# Designing a minibinder against a ParB/Sulfiredoxin domain-containing protein

The target is a bacterial ParB/Sulfiredoxin domain-containing protein.

Target sequence: MIYKGFLYLDMFSIKIDNNIIKNINLLDIELLHPHEKVIVNKKEILKQNLKYKDNHVIISSIIVCEQSNTIIDGHHRYFALKELGLKKIPVTFINYFSEKIKTDSKNSYSKYDIIKNAKNGNLYEPKSTKHLIYCEEELDWFPITLISTLFNLKLN

Starting binder sequence: QKFPFLIIKKDGNIYLVYVYDDKPEFLKLDDKENLKSIFYQYFGDDDDEEDIDKIYNLFEKLAKR

A model of the two together, with the target as the first chain:
Amino acid sequence: MIYKGFLYLDMFSIKIDNNIIKNINLLDIELLHPHEKVIVNKKEILKQNLKYKDNHVIISSIIVCEQSNTIIDGHHRYFALKELGLKKIPVTFINYFSEKIKTDSKNSYSKYDIIKNAKNGNLYEPKSTKHLIYCEEELDWFPITLISTLFNLKLN
Amino acid sequence: QKFPFLIIKKDGNIYLVYVYDDKPEFLKLDDKENLKSIFYQYFGDDDDEEDIDKIYNLFEKLAKR
């Protein structure tokens, strides 16, 4: 939860469409559908960095399509947390079909293709997809990871 | 509800903020290497250096407002 005094600091973020973020919560990791493979070395290094003393880990939320539970951003985090045995992980649910979210034009994959392949268990090669979010005040597109929220999770 | 953004400005410095058990924590953002470390450590960063540069420049711009 949030300290009430925290809300009065000079706090700022990228300005995004109000309808993009639907919810931020813990979700059963088994409900998520990855769409992309990971680079094994990066996942293993992340696993090492995620384990803290006092049995807690700090990690950003995984960005997920609200309608399909398809992982949009955070595959290395997802697989790292799964291998660490976490049952519930932090998720930011988004309106994935918003025009303010796009795939990198260099890839020809549609949002529907990404969801379809995730449901079928057909994982793209690592870094085959990249998602961008429109920042209203900047009038430009930025990596979608910017809308993740950091959590401090207790490991079991 | 969790906040969708994680940046504050305090005493001329930028911090990434996270919330844990009703206690906010602050990760000071001093430079691009520090941002890379934060993304690597907590985000499982895709480590595209162009993306890190773009994000850092955005944060630096926002901190100067």
């Amino acid at each position: 939860m949030i300290y009430k005094g925290f809300l009065y600091l000079d706090m700022f973020s990228i300005k995004i469409d109000n309808n993009i973020i639907k919810n931020i919560n813990l979700l059963d990791i088994e409900l998520l559908h990855p769409h992309e493979k990971v680079i094994v070395n990066k996942k293993e290094i992340l696993k090492q960095n995620l384990k803290y003393k006092d049995n807690h880990v700090i990690i950003s939320s995984i960005i997920v399509c609200e309608q399909s539970n398809t992982i949009i951003d955070g595959h290395h985090r997802y697989f790292a947390l799964k291998e660490l045995g976490l049952k519930k992980i932090p998720v930011t649910f988004i309106n994935y079909f918003s025009e303010k979210i796009k795939t990198d034009s260099k890839n020809s994959y549609s949002k529907y293709d990404i969801i379809k392949n995730a449901k079928n268990g057909n994982l793209y090669e690592p870094k085959s997809t990249k998602h961008l979010i429109y920042c209203e005040e900047e009038l430009d597109w930025f990596p979608i990871t910017l809308i993740s929220t950091l959590f401090n999770l207790k490991l079991n | 509800q969790k906040f969708p953004f994680l940046i504050i400005k305090k005493d001329g410095n930028i911090y990434l903020v996270y919330v844990y058990d009703d206690k906010p924590e602050f990760l000071k953002l001093d430079d691009k290497e520090n941002l890379k470390s934060i993304f690597y450590q907590y985000f499982g960063d895709d480590d595209d250096e162009e993306d890190i540069d773009k994000i850092y420049n955005l944060f630096e711009k926002l901190a100067k407002r």

All structures here are models of the target with its binder, and every binding outcome is a prediction drawn from them rather than a measurement.

## Step 1: F5W and F59Y

With F5W and F59Y, the binder is predicted to bind about as tightly as the starting design, which remains our reference. Binder F5 sits in the N-terminal loop and only grazes target F12 and S13. Tryptophan there hydrogen-bonds to target S148, including backbone to backbone. However, tyrosine at 59, in helix 2, gives up most of the phenylalanine's packing against target L146, and some strand contacts disappear. The gains and losses may cancel.

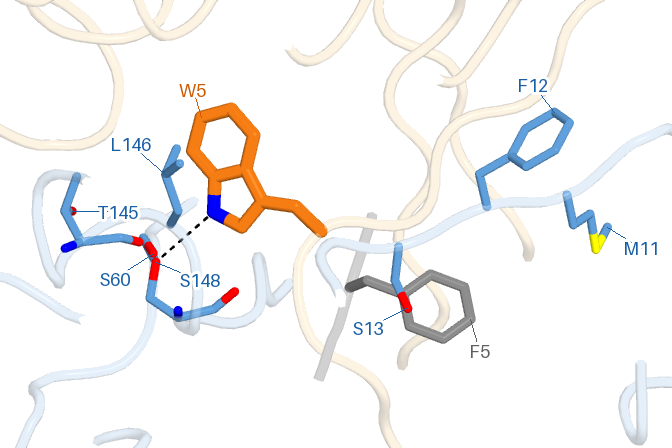
F5W beside target F12, S13 and S148, with the old side chain in gray, the new one in orange and target residues in blue. Each close-up shows one of several predicted models, with close polar atoms joined by dashes; the discussion ignores those that don't recur across predictions.

## Step 2: F5L, Y20T and G44L

F5L, Y20T and G44L leave predicted binding essentially unchanged, and the reference stands. Leucine at 5 rests against target L146 and also makes the backbone bond to S148. In strand 2, the smaller threonine at 20 keeps target N152 but loses H56. Loop residue G44 only skirted the target, and leucine there finds no lasting partner.

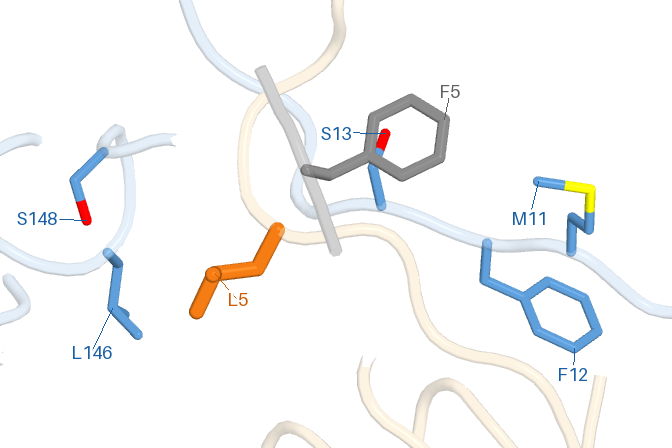
F5L with target F12, S13, L146 and S148.

## Step 3: K2M and P24M

The pair K2M and P24M brings neither a predicted gain nor a loss, so it is dropped. Near the N-terminus, binder K2 lies against target I24, whereas methionine settles against T149 and F151. In strand 3, methionine at 24 keeps the proline's contact with target F6 and adds Y3. Flexible nonpolar side chains suit these aromatic neighbors, but the extra contact brings no evident benefit.

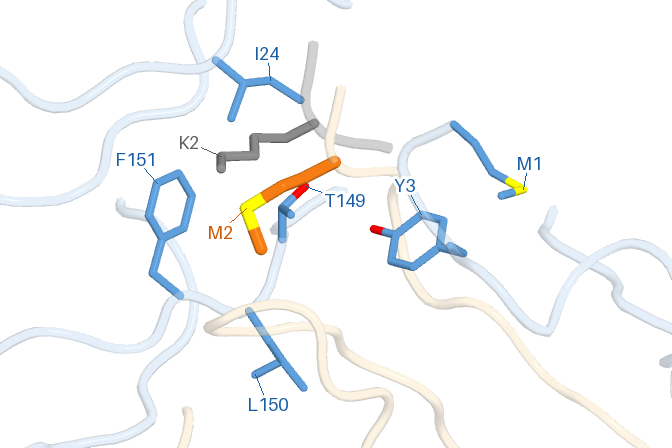
K2M with target I24, T149 and F151.

## Step 4: Q1A and P24I

Predicted binding holds level with Q1A and P24I, and neither is kept. The binder's terminal glutamine only brushes target I2, so alanine has little to lose. Isoleucine at 24 touches target Y3 and F6 lightly, where proline sat firmly against F6. That packing appears dispensable.

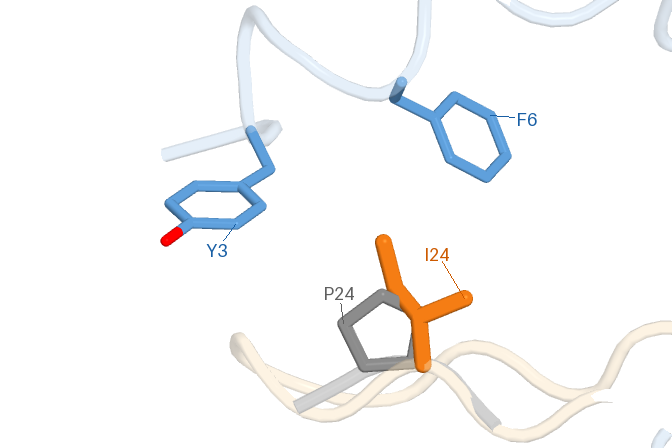
P24I next to target Y3 and F6.

## Step 5: V17L, F43M and D51S

The binder carrying V17L, F43M and D51S is predicted to match the reference, which stays. In strand 2, leucine at 17 reaches target Y3, where valine only skimmed L150. Binder F43, in helix 1, lies against target S60 and L150. Methionine trades L150 for packing on R77 and preserves the backbone hydrogen bond to that arginine. In helix 2, serine at 51 loses target P143 and replaces the salt bridge to K130 with a hydrogen bond. These fairly conservative swaps may preserve enough of the original chemistry.

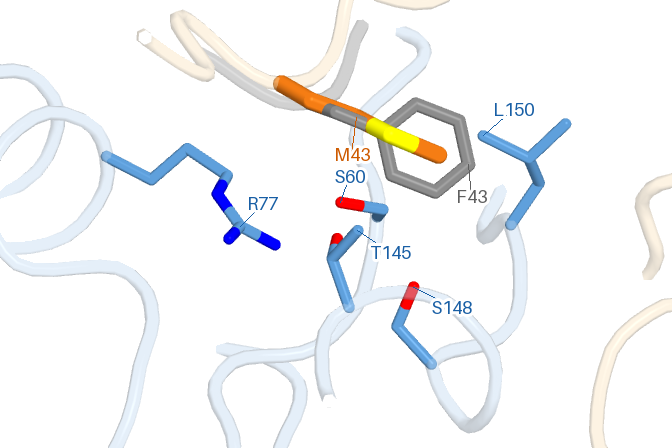
F43M among target S60, R77 and L150.

## Step 6: Y20F, F43Q and L62P

Together, Y20F, F43Q and L62P give a predicted loss and are discarded. The model cannot place this binder reliably, so I can only reason from the old contacts. Binder Y20, which lay against target H56 and N152, loses its hydroxyl. Glutamine at 43 puts a polar group beside target L150. Proline replaces a leucine that touched target F12, and probably disrupts the end of helix 2. Any of these could contribute.

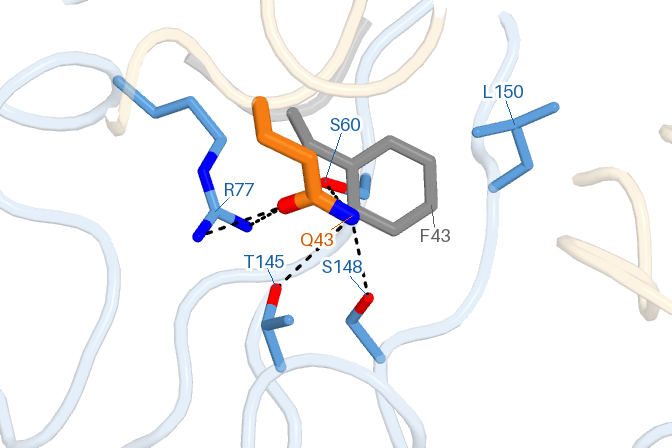
F43Q with target S60, R77 and L150.

## Step 7: P24I, L58E and F59L

The predicted loss with P24I, L58E and F59L is large, and the reference is retained. Again there is no trustworthy pose. P24I was tolerated in step 4, which points toward helix 2. There, binder L58 lies against target E138 and F142, and F59 against L146. Glutamate at 58 would put a negative charge beside both an acid and an aromatic ring, while leucine at 59 offers less surface. Their effects cannot be separated.

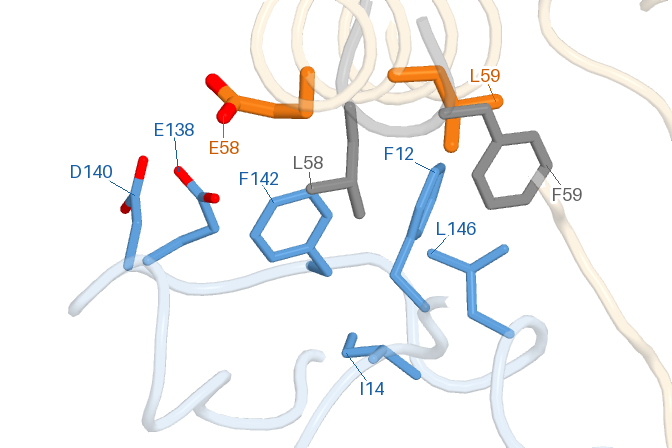
L58E and F59L facing target E138, F142 and L146.

## Step 8: F3P, P4G and Y42H

F3P, P4G and Y42H make no appreciable predicted difference, so the reference stays. The N-terminal loop rearranges. Proline at 3 meets target I16 and I21, in place of the phenylalanine's contacts with I2 and T149. Glycine at 4 leaves target I21 and hovers near L146 through T149, while binder F5 gains a backbone bond to L146. In helix 1, histidine at 42 loses the tyrosine's packing on target I58 and its backbone bonds to S60, possibly offsetting any benefit from the loop.

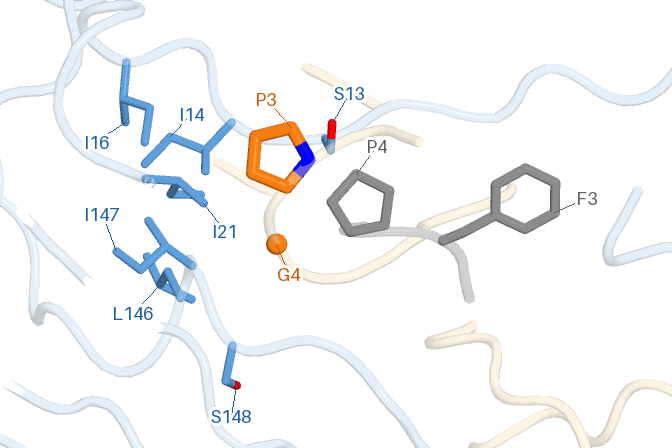
P4G and F3P near target I16, I21 and L146 through S148, with the old binder laid onto the new pose.

## Step 9: F3Y and K61I

With F3Y and K61I, the prediction is again for similar binding, and both are set aside. Tyrosine at 3 holds neither of the phenylalanine's partners, target I2 and T149. In helix 2, isoleucine at 61 still leans on target E138 but cannot form the lysine's salt bridge. That ion pair seems to contribute little, as is common for exposed charges.

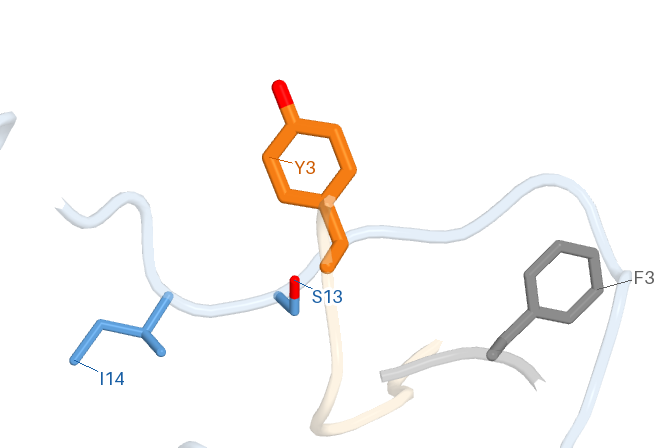
F3Y near target S13 and I14, with the old binder laid onto the new pose.

## Step 10: L58I and R65F

The binder with L58I and R65F is predicted to bind more weakly and does not replace the reference. Isoleucine at 58 keeps target E138 and F142 and adds I14, so its contacts show no obvious defect, although β-branching suits a helix less well. At the C-terminus, phenylalanine at 65 lies against target D10, abandoning the arginine's salt bridges to E137 and E138. Losing that charge pairing is a plausible cause.

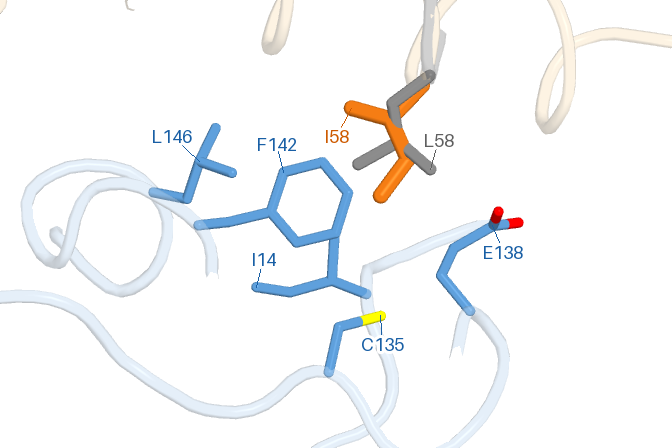
L58I against target I14, E138 and F142.

## Step 11: L58A and R65N

L58A with R65N also yields a predicted loss, leaving the reference in place. Alanine at 58 still touches target F142 but no longer reaches E138. The neutral asparagine at 65 makes no stable contact, so the salt bridges to target E137 and E138 vanish again. Since both positions change together, as in step 10, I cannot assign the cost to either.

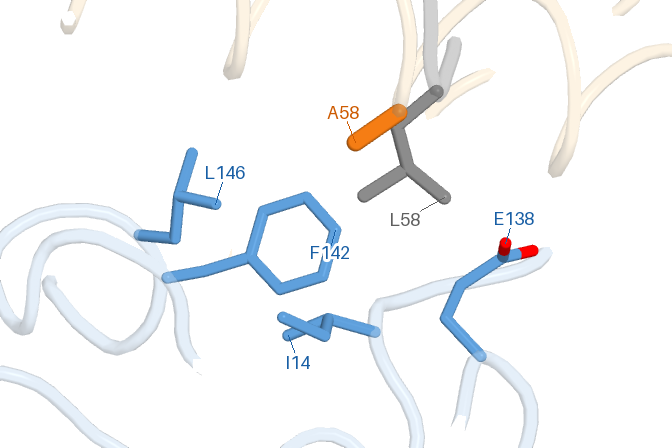
L58A with target E138 and F142.

## Step 12: Y18F and K23W

Y18F and K23W are neutral in predicted binding and are not carried forward. In strand 2, phenylalanine at 18 keeps target L150 but loses I58. In strand 3, where lysine had no steady partner, tryptophan at 23 lies against target N152. Binder Y20 meanwhile shifts from target H56 and N152 to F151. The new ring seems to redistribute contacts more than add to them.

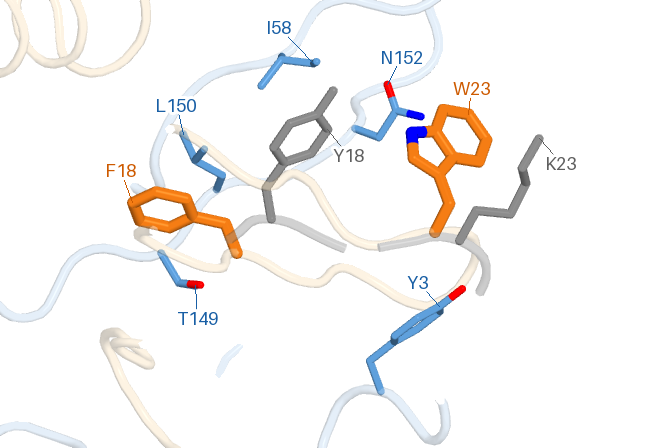
Y18F and K23W around target I58, L150 and N152.

## Step 13: V19A, Y40V and L58G

V19A, Y40V and L58G are predicted to make binding much weaker, and all are dropped. The complex is too uncertain to read new contacts from. Each mutation removes nonpolar bulk: V19 in strand 2 touched target M1 and I2, Y40 in helix 1 touched I45, and L58 touched E138 and F142. Glycine also tends to destabilize a helix. Every variant at 58 has accompanied a predicted loss, which suggests the leucine matters, though it never changes alone.

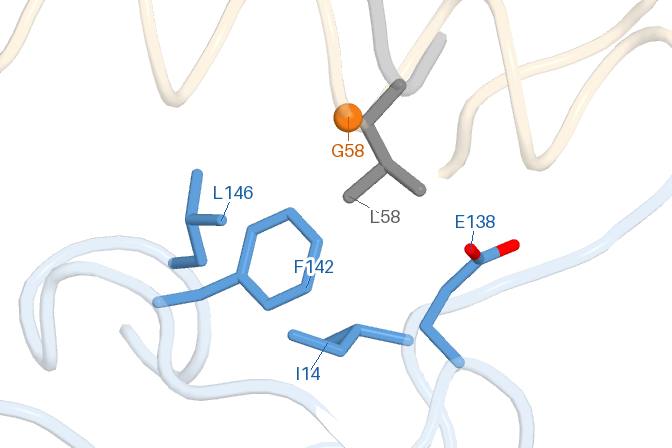
L58G opposite target E138 and F142.

## Step 14: I8M, K54I and L62Q

Predicted binding barely moves with I8M, K54I and L62Q, so the reference holds. In strand 1, methionine at 8 meets target M11 as isoleucine did. In helix 2, isoleucine at 54 keeps target F142 but forfeits the lysine's salt bridge to D140 and hydrogen bond to the W141 backbone. Glutamine at 62 still rests on target F12. Preserved packing may be enough here, and this tolerance suggests that proline at 62 posed more of a backbone problem than a contact one.

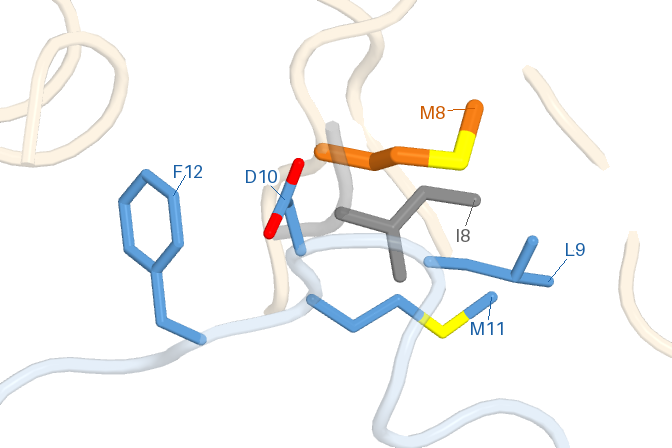
I8M beside target M11.

## Step 15: P4G, F5T and I55T

The binder with P4G, F5T and I55T is predicted to bind more tightly and becomes the new reference. Glycine at 4 exchanges the proline's packing on target I21 for backbone hydrogen bonds to S13 and T149. Where F5 made only glancing contact, T5 bonds through its backbone to target S13 and hydrogen-bonds to the backbones of L146 and S148. In helix 2, threonine at 55 loses target P143 but keeps L146, which binder F39 now also touches.

My inference is that a flexible glycine and a small hydroxyl-bearing neighbor let the loop settle against the target's main chain. No single mutation earns the credit: P4G appeared in step 8 without a predicted gain, as did the S148 backbone bond in steps 1 and 2.

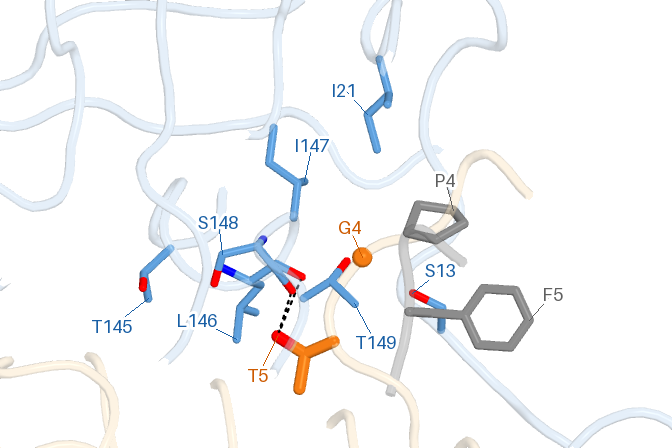
F5T and P4G among target S13, I21, L146, S148 and T149.

## Step 16: I8A and Y42H

Adding I8A and Y42H gives a further predicted gain, and this design becomes the reference. Alanine at 8 only brushes target D10 and M11, giving up the isoleucine's packing on M11. Histidine at 42 preserves the tyrosine's contact with target I58 and backbone pairing with S60, and adds a hydrogen bond to the I58 backbone. The compact polar ring may suit this exposed main chain. However, Y42H made none of these contacts in step 8, so its role seems to depend on context, and I8A may contribute too.

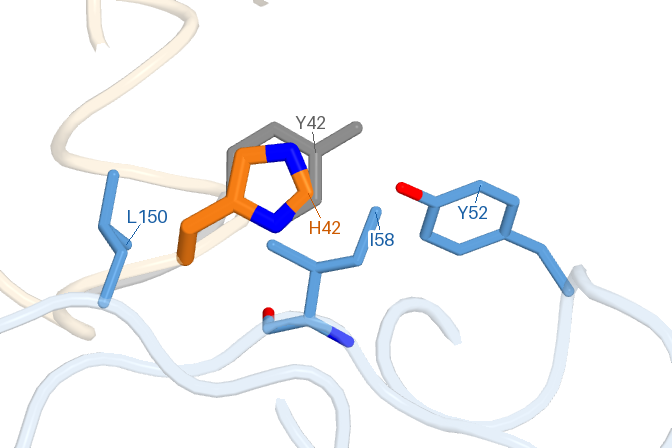
Y42H alongside target I58.

## The final design

The best design overall comes from step 16 and carries P4G, F5T, I8A, Y42H and I55T. It is predicted to bind much more tightly than the start, with a confidently modeled interface.

Final binder sequence: QKFGTLIAKKDGNIYLVYVYDDKPEFLKLDDKENLKSIFYQHFGDDDDEEDIDKTYNLFEKLAKR

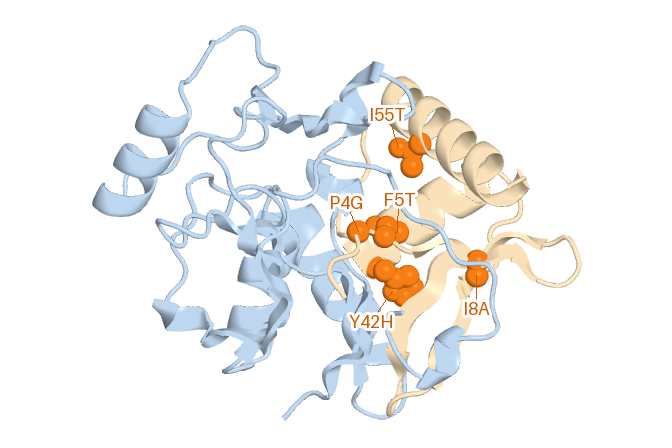
The final complex, with the target in pale blue, the binder in pale orange and the side chains that differ from the start as orange spheres.

## What this target wants from a binder

The predictions favor hydrogen bonds to the target's main chain, supported by nonpolar packing. In the binder's N-terminal loop, they favor glycine at 4 and a small polar threonine at 5, facing target S13, L146 and S148. Binder I7 and K9 pair backbone to backbone with target F12 and D10, and a small residue suffices at 8. Histidine at 42 fits along target I58 and S60, while aromatic Y18 and F43 cover L150, with methionine tolerated at 43.

On helix 2, the predictions favor keeping leucine at 58 against target I14, E138 and F142, with T55 and F59 on L146. They also favor a positive R65 near target E137, whereas the salt bridges from binder positions 51, 54 and 61 appear individually expendable.

The changes to avoid, all seen only in combinations, are shrinking, branching or charging position 58, neutralizing 65, putting proline or glycine into helix 2, placing glutamine at 43, and trimming several nonpolar contacts at once. Simply adding bulk at peripheral positions such as 23, 24 or 44 offers no predicted benefit.